The target is a bacterial polymerase nucleotidyl transferase domain-containing protein.

Target sequence: MPLQRELTPEEVRHLLAGLLESLRKELGNNLTSVALFGSHARGDTHEGSDVDVLLICRDLPRGQCERQLAFLRAVDRMTPKTEGLRHRGRAWEWAPVLKTEAEARYHSPLYLDLTEDAVLLYDRGGFLAGVLDEMRSRMRELGSRRMPLPDGSWYWDLKPSYRPGELVTI

Starting binder sequence: FTVLETVDDGLVRIRIDGIDPQDIDDIVVSDDDADGAAATVEVTPDDDNSIDIDVRADDSSISPDDLYDFGLLLFRLALSRRRR

A model of the two together, with the target as the first chain:
């Protein structure tokens, strides 16, 4: 029955616009930032690619299960927008990363990739843009480099001048 | 976050502190160079904001310097390796 399971880039943009609309309705002023990352942000998707999103709120429940329920409520509000995609056989899974503003200020290993490929969909007051700029500045100080691998993956060399036993803070 | 590599007789530990617990899954440890030969790679959450990546020599004939060099390579490869 499904003709094509993978979302097209236009379908991804539509889906994300709907998600953002739903998140703004569900969370109001609690919503700080929404960013797309991962393969959909880079444009190098494959079958089964999750839709990776970073969601920053002023406040969130402590438990990860409770956080996921808040995200699911926002997704549930989207049902009219997503029904056509599902009917056409499109399949995707959301892969949300949910952080409070306080948590987001800690530089995450995730931010290494985000400095290169994040698409900021919503960013109140430039909060996430500012965090990523701080991350870029620190990476520049360390000389951090993204190193491609033959299979199309990559890794980050945080500090090319690293000496064994050195403490590296980013 | 902060990364510290330590070497102790037969063990190289890469400790990552100051990470959000939900970010731990983003830390990919490749064991291509340790793949079944002479070392074992183990990833352990230490507390809410820390992770340890332990590399242990399977063969006691591996010198501390060789294990240290191996750990340094894993240190550079273990952080943020993105798989497609």
């Amino acid at each position: 029955m499904p003709l094509q399971r993978e979302l097209t880039p236009e379908e991804v943009r539509h889906l994300l616009a709907g998600l953002l609309e739903s998140l703004r309705k569900e969370l109001g002023n609690n919503l700080t930032s929404v960013a797309l990352f991962g393969s959909h942000a880079r444009g190098d998707t494959h079958e089964g690619s999750d839709v990776d999103v970073l969601l920053i709120c002023r406040d969130l429940p402590r438990g990860q299960c409770e956080r996921q329920l808040a995200f699911l409520r926002a997704v549930d509000r989207m049902t009219p927008k997503t029904e056509g995609l599902r009917h056409r056989g499109r399949a995707w899974e959301w892969a949300p990363v949910l952080k409070t503003e306080a948590e987001a200020r800690y530089h995450s290993p995730l931010y290494l990739d985000l400095t290169e490929d994040a698409v900021l969909l919503y960013d109140r007051g430039g909060f996430l843009a500012g965090v990523l700029d701080e991350m870029r500045s620190r990476m520049r100080e360390l000389g951090s480099r993204r190193m491609p691998l033959p299979d199309g993956s990559w890794y980050w060399d945080l500090k090319p001048s690293y000496r064994p036993g050195e403490l590296v803070t980013i | 976050f902060t990364v510290l590599e330590t070497v102790d007789d037969g063990l190289v530990r890469i400790r990552i502190d100051g990470i959000d617990p939900q970010d731990i899954d983003d830390i990919v440890v490749s064991d291509d160079d340790a793949d079944g030969a002479a070392a074992t790679v183990e990833v352990t959450p230490d507390d809410d904001n820390s992770i340890d990546i332990d590399v242990r020599a399977d063969d006691s004939s591996i010198s501390p310097d060789d294990l240290y060099d191996f750990g340094l390579l894993l240190f550079r490869l273990a952080l943020s390796r993105r798989r497609r």

Nothing here has been measured: all structures and outcomes come from a structure prediction model.

Q: Do the substitutions V3I and D23E make this binder a better binder?

A: Yes, predictions say they do, and the pair becomes the baseline. The starting design has no reliable placement on the target. Now I3, in the binder's first strand, contacts target L158 and pairs its backbone with V168. E23, in the first helix, forms a salt bridge with target K99, hydrogen-bonds to S108 and touches L110. Glutamate's longer reach may help, though neither substitution is tested alone.

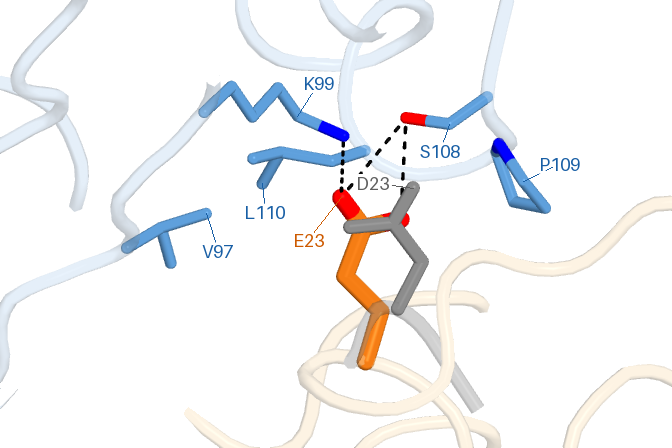
D23E near target K99, S108 and L110, with the old side chain gray, the new one orange and target residues blue. In every panel, a dashed line is a polar contact in that particular model; only those that persist from model to model count as bonds in the text.

Q: Is the D20W candidate a stronger binder?

A: No, it is predicted to be weaker. Binder loop residue D20 forms a salt bridge with target K99. Tryptophan lies against target E103 and Y106 instead, and binder Q22 and E23 lose contacts too. The charge pair seems worth more than the added bulk.

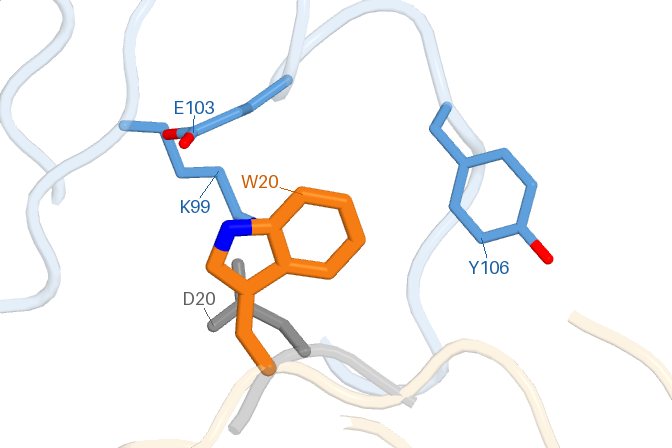
D20W with target K99, E103 and Y106.

Q: Would F1L with L77T make a stronger or a weaker candidate?

A: Much weaker, the model suggests, with no dependable binding position. In the baseline, binder F1 rests against target S108, P109 and I170 and makes backbone hydrogen bonds with H107 and I170. L77, in the second helix, only grazes target Y155 and W156. Losing the ring is the likelier cause, but remains unproven.

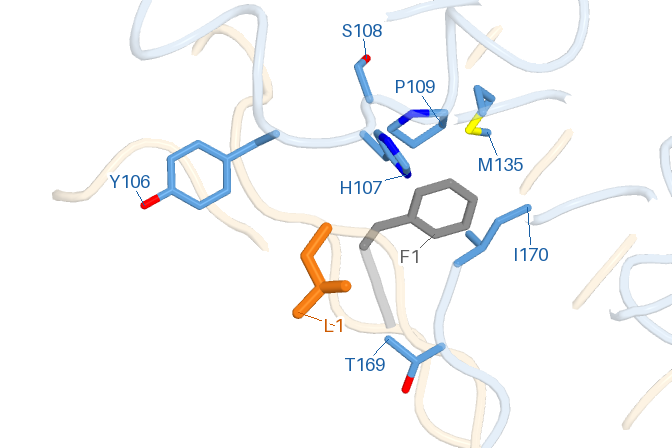
F1L with target H107, S108, P109 and I170.

Q: Do R76F and R82I improve the binder?

A: No, predicted binding is worse, and the binder shifts. R76, in the second helix, gives up its salt bridge with target D157, while phenylalanine contacts L112, Y155 and W156. Binder loop residue 82 loses both target F37 and a salt bridge with D52. The new hydrophobic contacts apparently do not repay these losses.

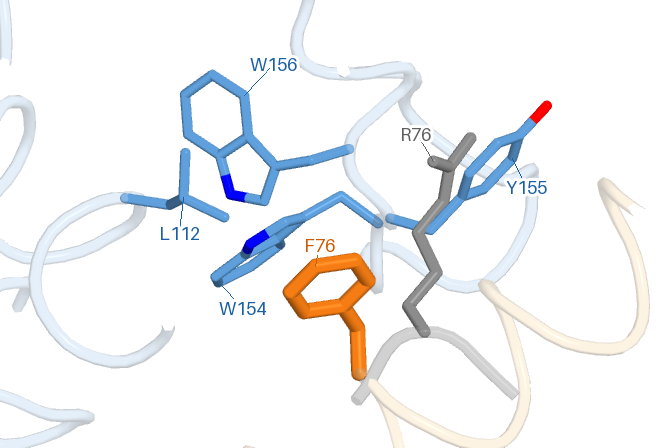
R76F with target L112, Y155 and W156, the old binder overlaid on the new pose.

Q: Is the candidate with F1Y and R83V a stronger binder?

A: No, it is predicted to be far weaker and cannot be placed reliably. Binder loop residue R83 only brushes target R42 and S153, so suspicion falls on position 1, where tyrosine's hydroxyl may suit the largely nonpolar site poorly.

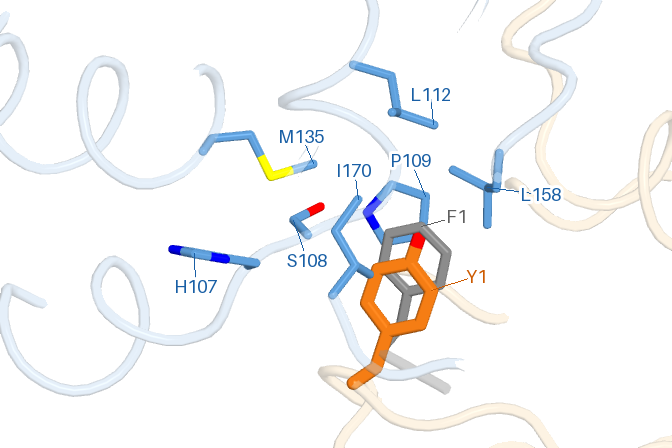
F1Y with target H107, S108, P109 and I170.

Q: Would T2F with A78L bind more strongly or more weakly?

A: More weakly, by prediction, and its placement becomes uncertain. In the baseline, binder T2 lies against target T169, while A78 has no lasting contact. Larger side chains might disturb the strand pairing or the binder's fold, but the contacts do not settle this.

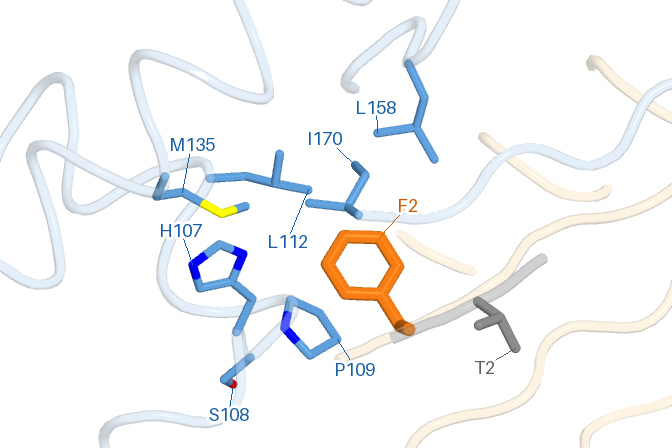
T2F with target P109, L158 and I170.

Q: Do E23K and R76K make a better binder?

A: No, a far worse one in the model, with no trustworthy pose. E23K puts a positive charge where the binder pairs with target K99, so repulsion is plausible. R76K keeps its charge but may reproduce arginine's contacts with target Y155 and D157 poorly.

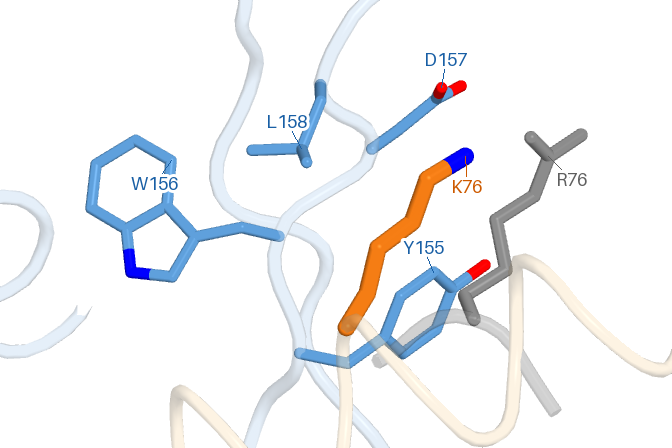
R76K with target Y155 and D157, the variant overlaid on the earlier design's pose.

Q: Is the candidate with F1L and R76K a stronger binder?

A: No, it is expected to be much weaker, again without a definite placement. Binder F1's contacts around target P109 and R76's salt bridge with target D157 are both at stake. Each substitution has appeared only in pairs, so their costs cannot be separated.

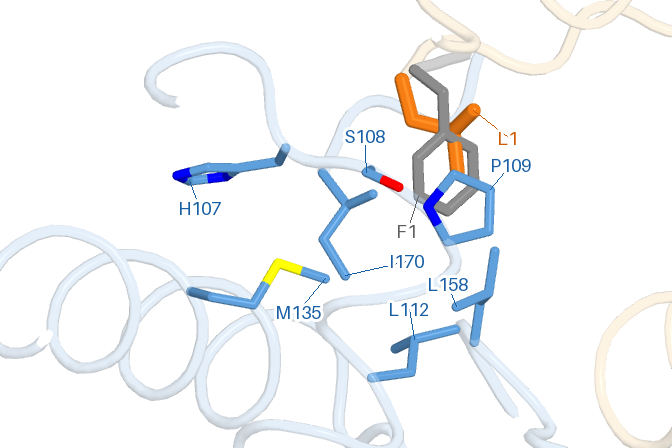
F1L with target S108, P109, L112 and I170.

Q: Would Q22S with Y68F make a stronger or a weaker candidate?

A: Weaker, predictions suggest. Q22, in the binder's first helix, contacts target Q64, V97 and L98 and hydrogen-bonds to the L98 backbone. Serine, probably too short, keeps none of this. In the second helix, F68 retains target P164 but loses tyrosine's contact and hydrogen bond with Y162. Binder D20's salt bridge also disappears.

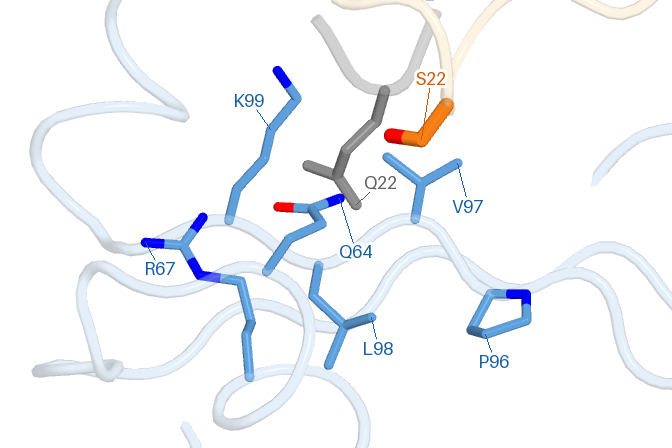
Q22S with target Q64, V97 and L98.

Q: Do E5S and L73K improve the binder?

A: Yes, they are predicted to, and both enter the baseline. Strand residue 5 still touches and hydrogen-bonds to target Y162, and as serine it adds a backbone hydrogen bond with G165. Binder T2 and L4 gain contacts with target L167 and G165, respectively. Position 73 has no consistent contact before or after, so closer strand pairing is the likelier explanation.

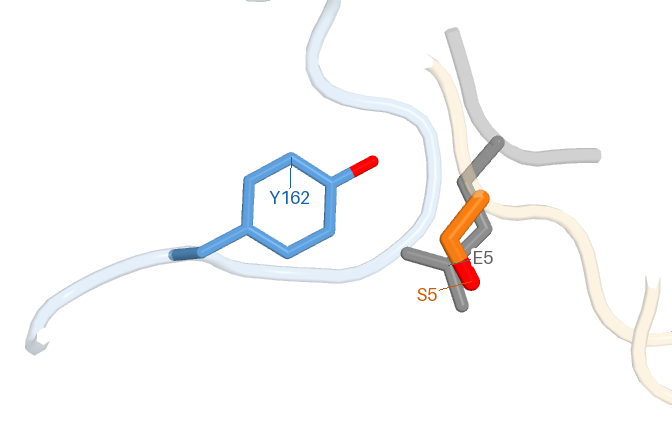
E5S with target Y162.

Q: Is the R76Q candidate a stronger binder?

A: Yes, stronger in the model, and it becomes the baseline. Glutamine gives up the salt bridge with target D157 but keeps Y155, contacts W156 and hydrogen-bonds to that residue's backbone. The binder shifts, bringing its I19 and F75 against target P109 and its K73 against L149, while some other contacts lapse. A neutral amide that can bond to backbone seems to suit this site better than a charge.

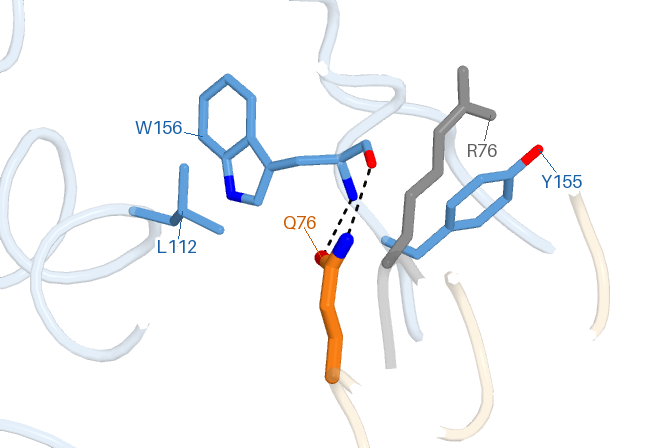
R76Q with target L112, Y155 and W156, the old binder overlaid on the new pose.

Q: Would R81M with R83I bind more strongly or more weakly?

A: More weakly, the prediction says, and from a shifted position. Binder loop residue R81 contacts target F37 and forms a salt bridge with D113, though it sits near the like-charged R42. Methionine merely skims target W154. Binder I83 gains target F37 and L110, apparently too little to compensate.

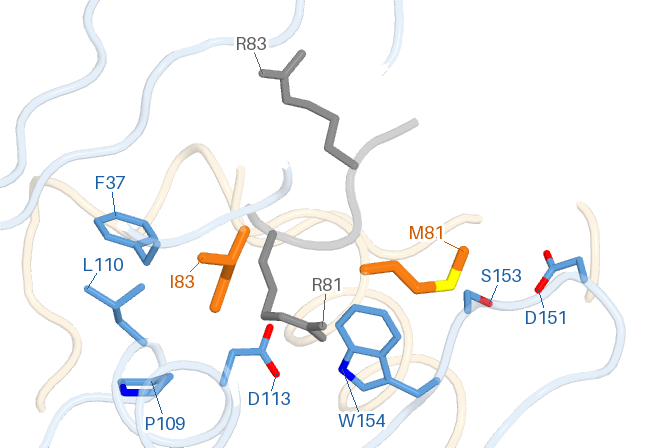
R81M and R83I with target F37, L110, D113 and W154, the old binder overlaid on the new pose.

Q: Do Y68F and F75A make a better binder?

A: Yes, by prediction, and both join the baseline. Binder F68 keeps target Y162 and adds P164, while A75, in the same helix, gives up P109. Binder S5 gains a hydrogen bond to the target's G165 backbone, although other strand contacts are lost. Removing bulk may let the helix settle, but neither substitution can be credited alone. Y68F's earlier setback may reflect Q22S or the different baseline.

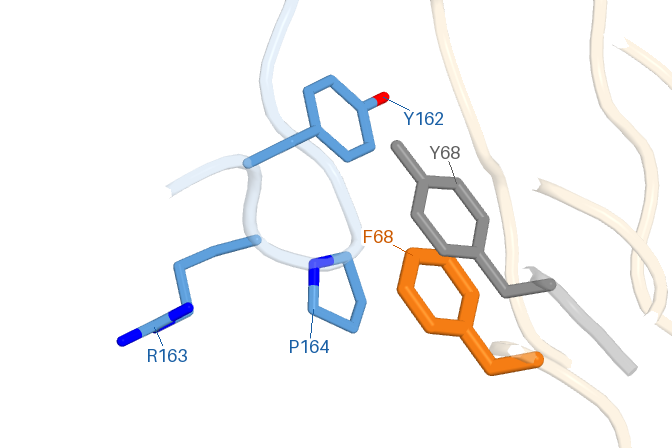
Y68F with target Y162, R163 and P164, the old binder overlaid on the new pose.

Q: Is the candidate with I3H and K73Y a stronger binder?

A: No, it is predicted to be far weaker and sits differently. Binder I3 pairs with the target's V168 backbone and contacts I170, whereas histidine only grazes V168 and T169. Position 73 trades target Y155 for a glancing touch on W154. A polar ring may fit badly into the strand pairing.

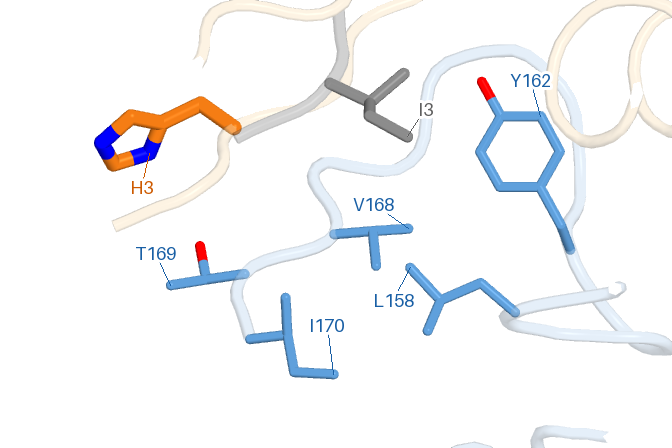
I3H with target V168, T169 and I170.

Q: Would F1I with Q76L make a stronger or a weaker candidate?

A: Far weaker, according to the model. Binder I1 keeps phenylalanine's neighbors but loses the backbone hydrogen bond with target H107. In the baseline, binder Q76 now hydrogen-bonds to the target's L158 backbone. Leucine's side chain cannot, and it also loses W156. With most contacts surviving, the missing hydrogen bonds may explain the drop.

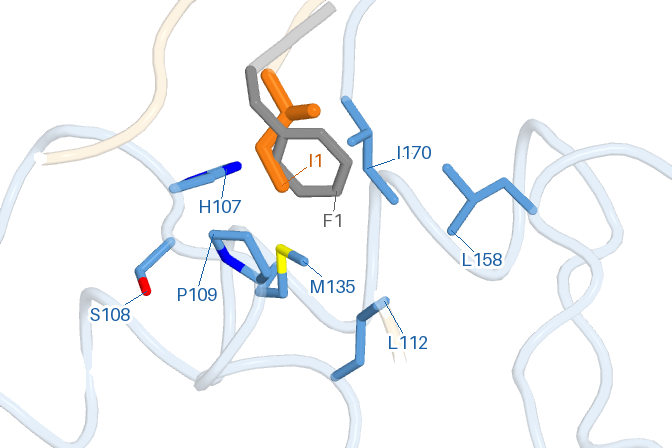
F1I with target H107, S108, P109 and I170.

Q: Do V7A and L77F improve the binder?

A: No, computed binding is worse. Strand residue 7 loses a faint contact with target P164. Binder F77 keeps target Y155 and adds L149, but neighboring Q76 loses Y155, perhaps crowded by the larger ring.

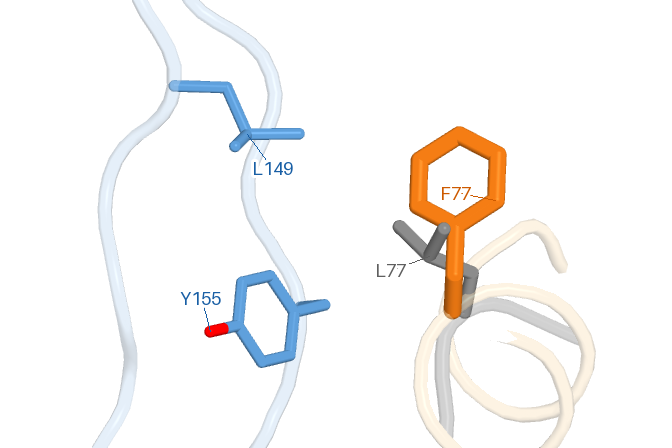
L77F with target L149 and Y155.

Q: Is the I19V candidate a stronger binder?

A: No, it is predicted to bind about as well, so the baseline stays. In this binder loop, valine touches target P109 where isoleucine has no regular contact, and binder I3 trades target I170 for L158. These small changes appear to matter little.

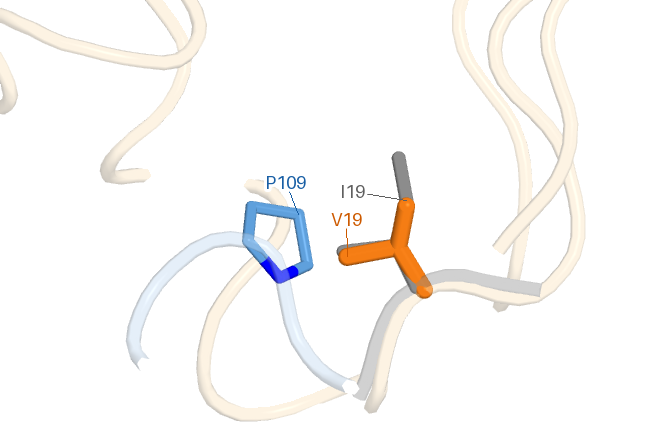
I19V with target P109.

The best design carries V3I, E5S, D23E, Y68F, L73K, F75A and R76Q. It has a confidently modelled interface and is predicted to bind far better than the start.

Final binder sequence: FTILSTVDDGLVRIRIDGIDPQEIDDIVVSDDDADGAAATVEVTPDDDNSIDIDVRADDSSISPDDLFDFGLKLAQLALSRRRR

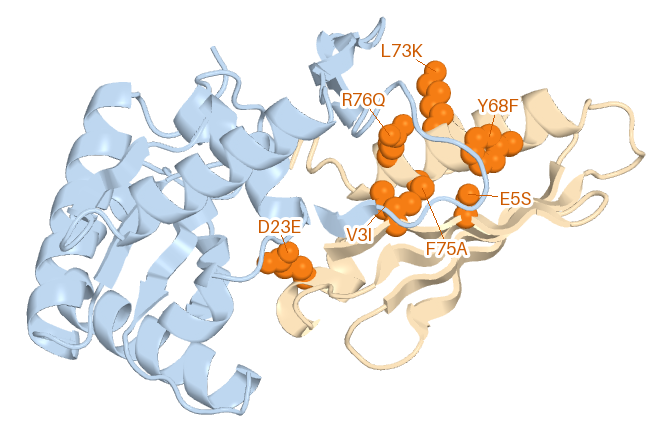
The final complex, with the target pale blue, the binder pale orange and side chains that differ from the start as orange spheres.

The predictions favor a binder whose first strand pairs with the target's C-terminal stretch, G165 to I170, with phenylalanine at position 1 against target P109 and I170, a branched hydrophobic residue at 3 and a small polar one at 5. They favor acidic residues at binder positions 20 and 23 for target K99, and glutamine at 22 to reach the L98 backbone. In the second helix, they favor an aromatic ring at 68 against target Y162 and P164, possibly a small residue at 75, and a neutral amide at 76 to hydrogen-bond with the target backbone around W156 to L158.

They disfavor bulk in place of the acid at binder position 20. Less certainly, since these substitutions come in pairs, they also count against replacing binder F1 or I3, a positive charge at 23, serine at 22, and hydrophobic residues at 76, 81 or 82.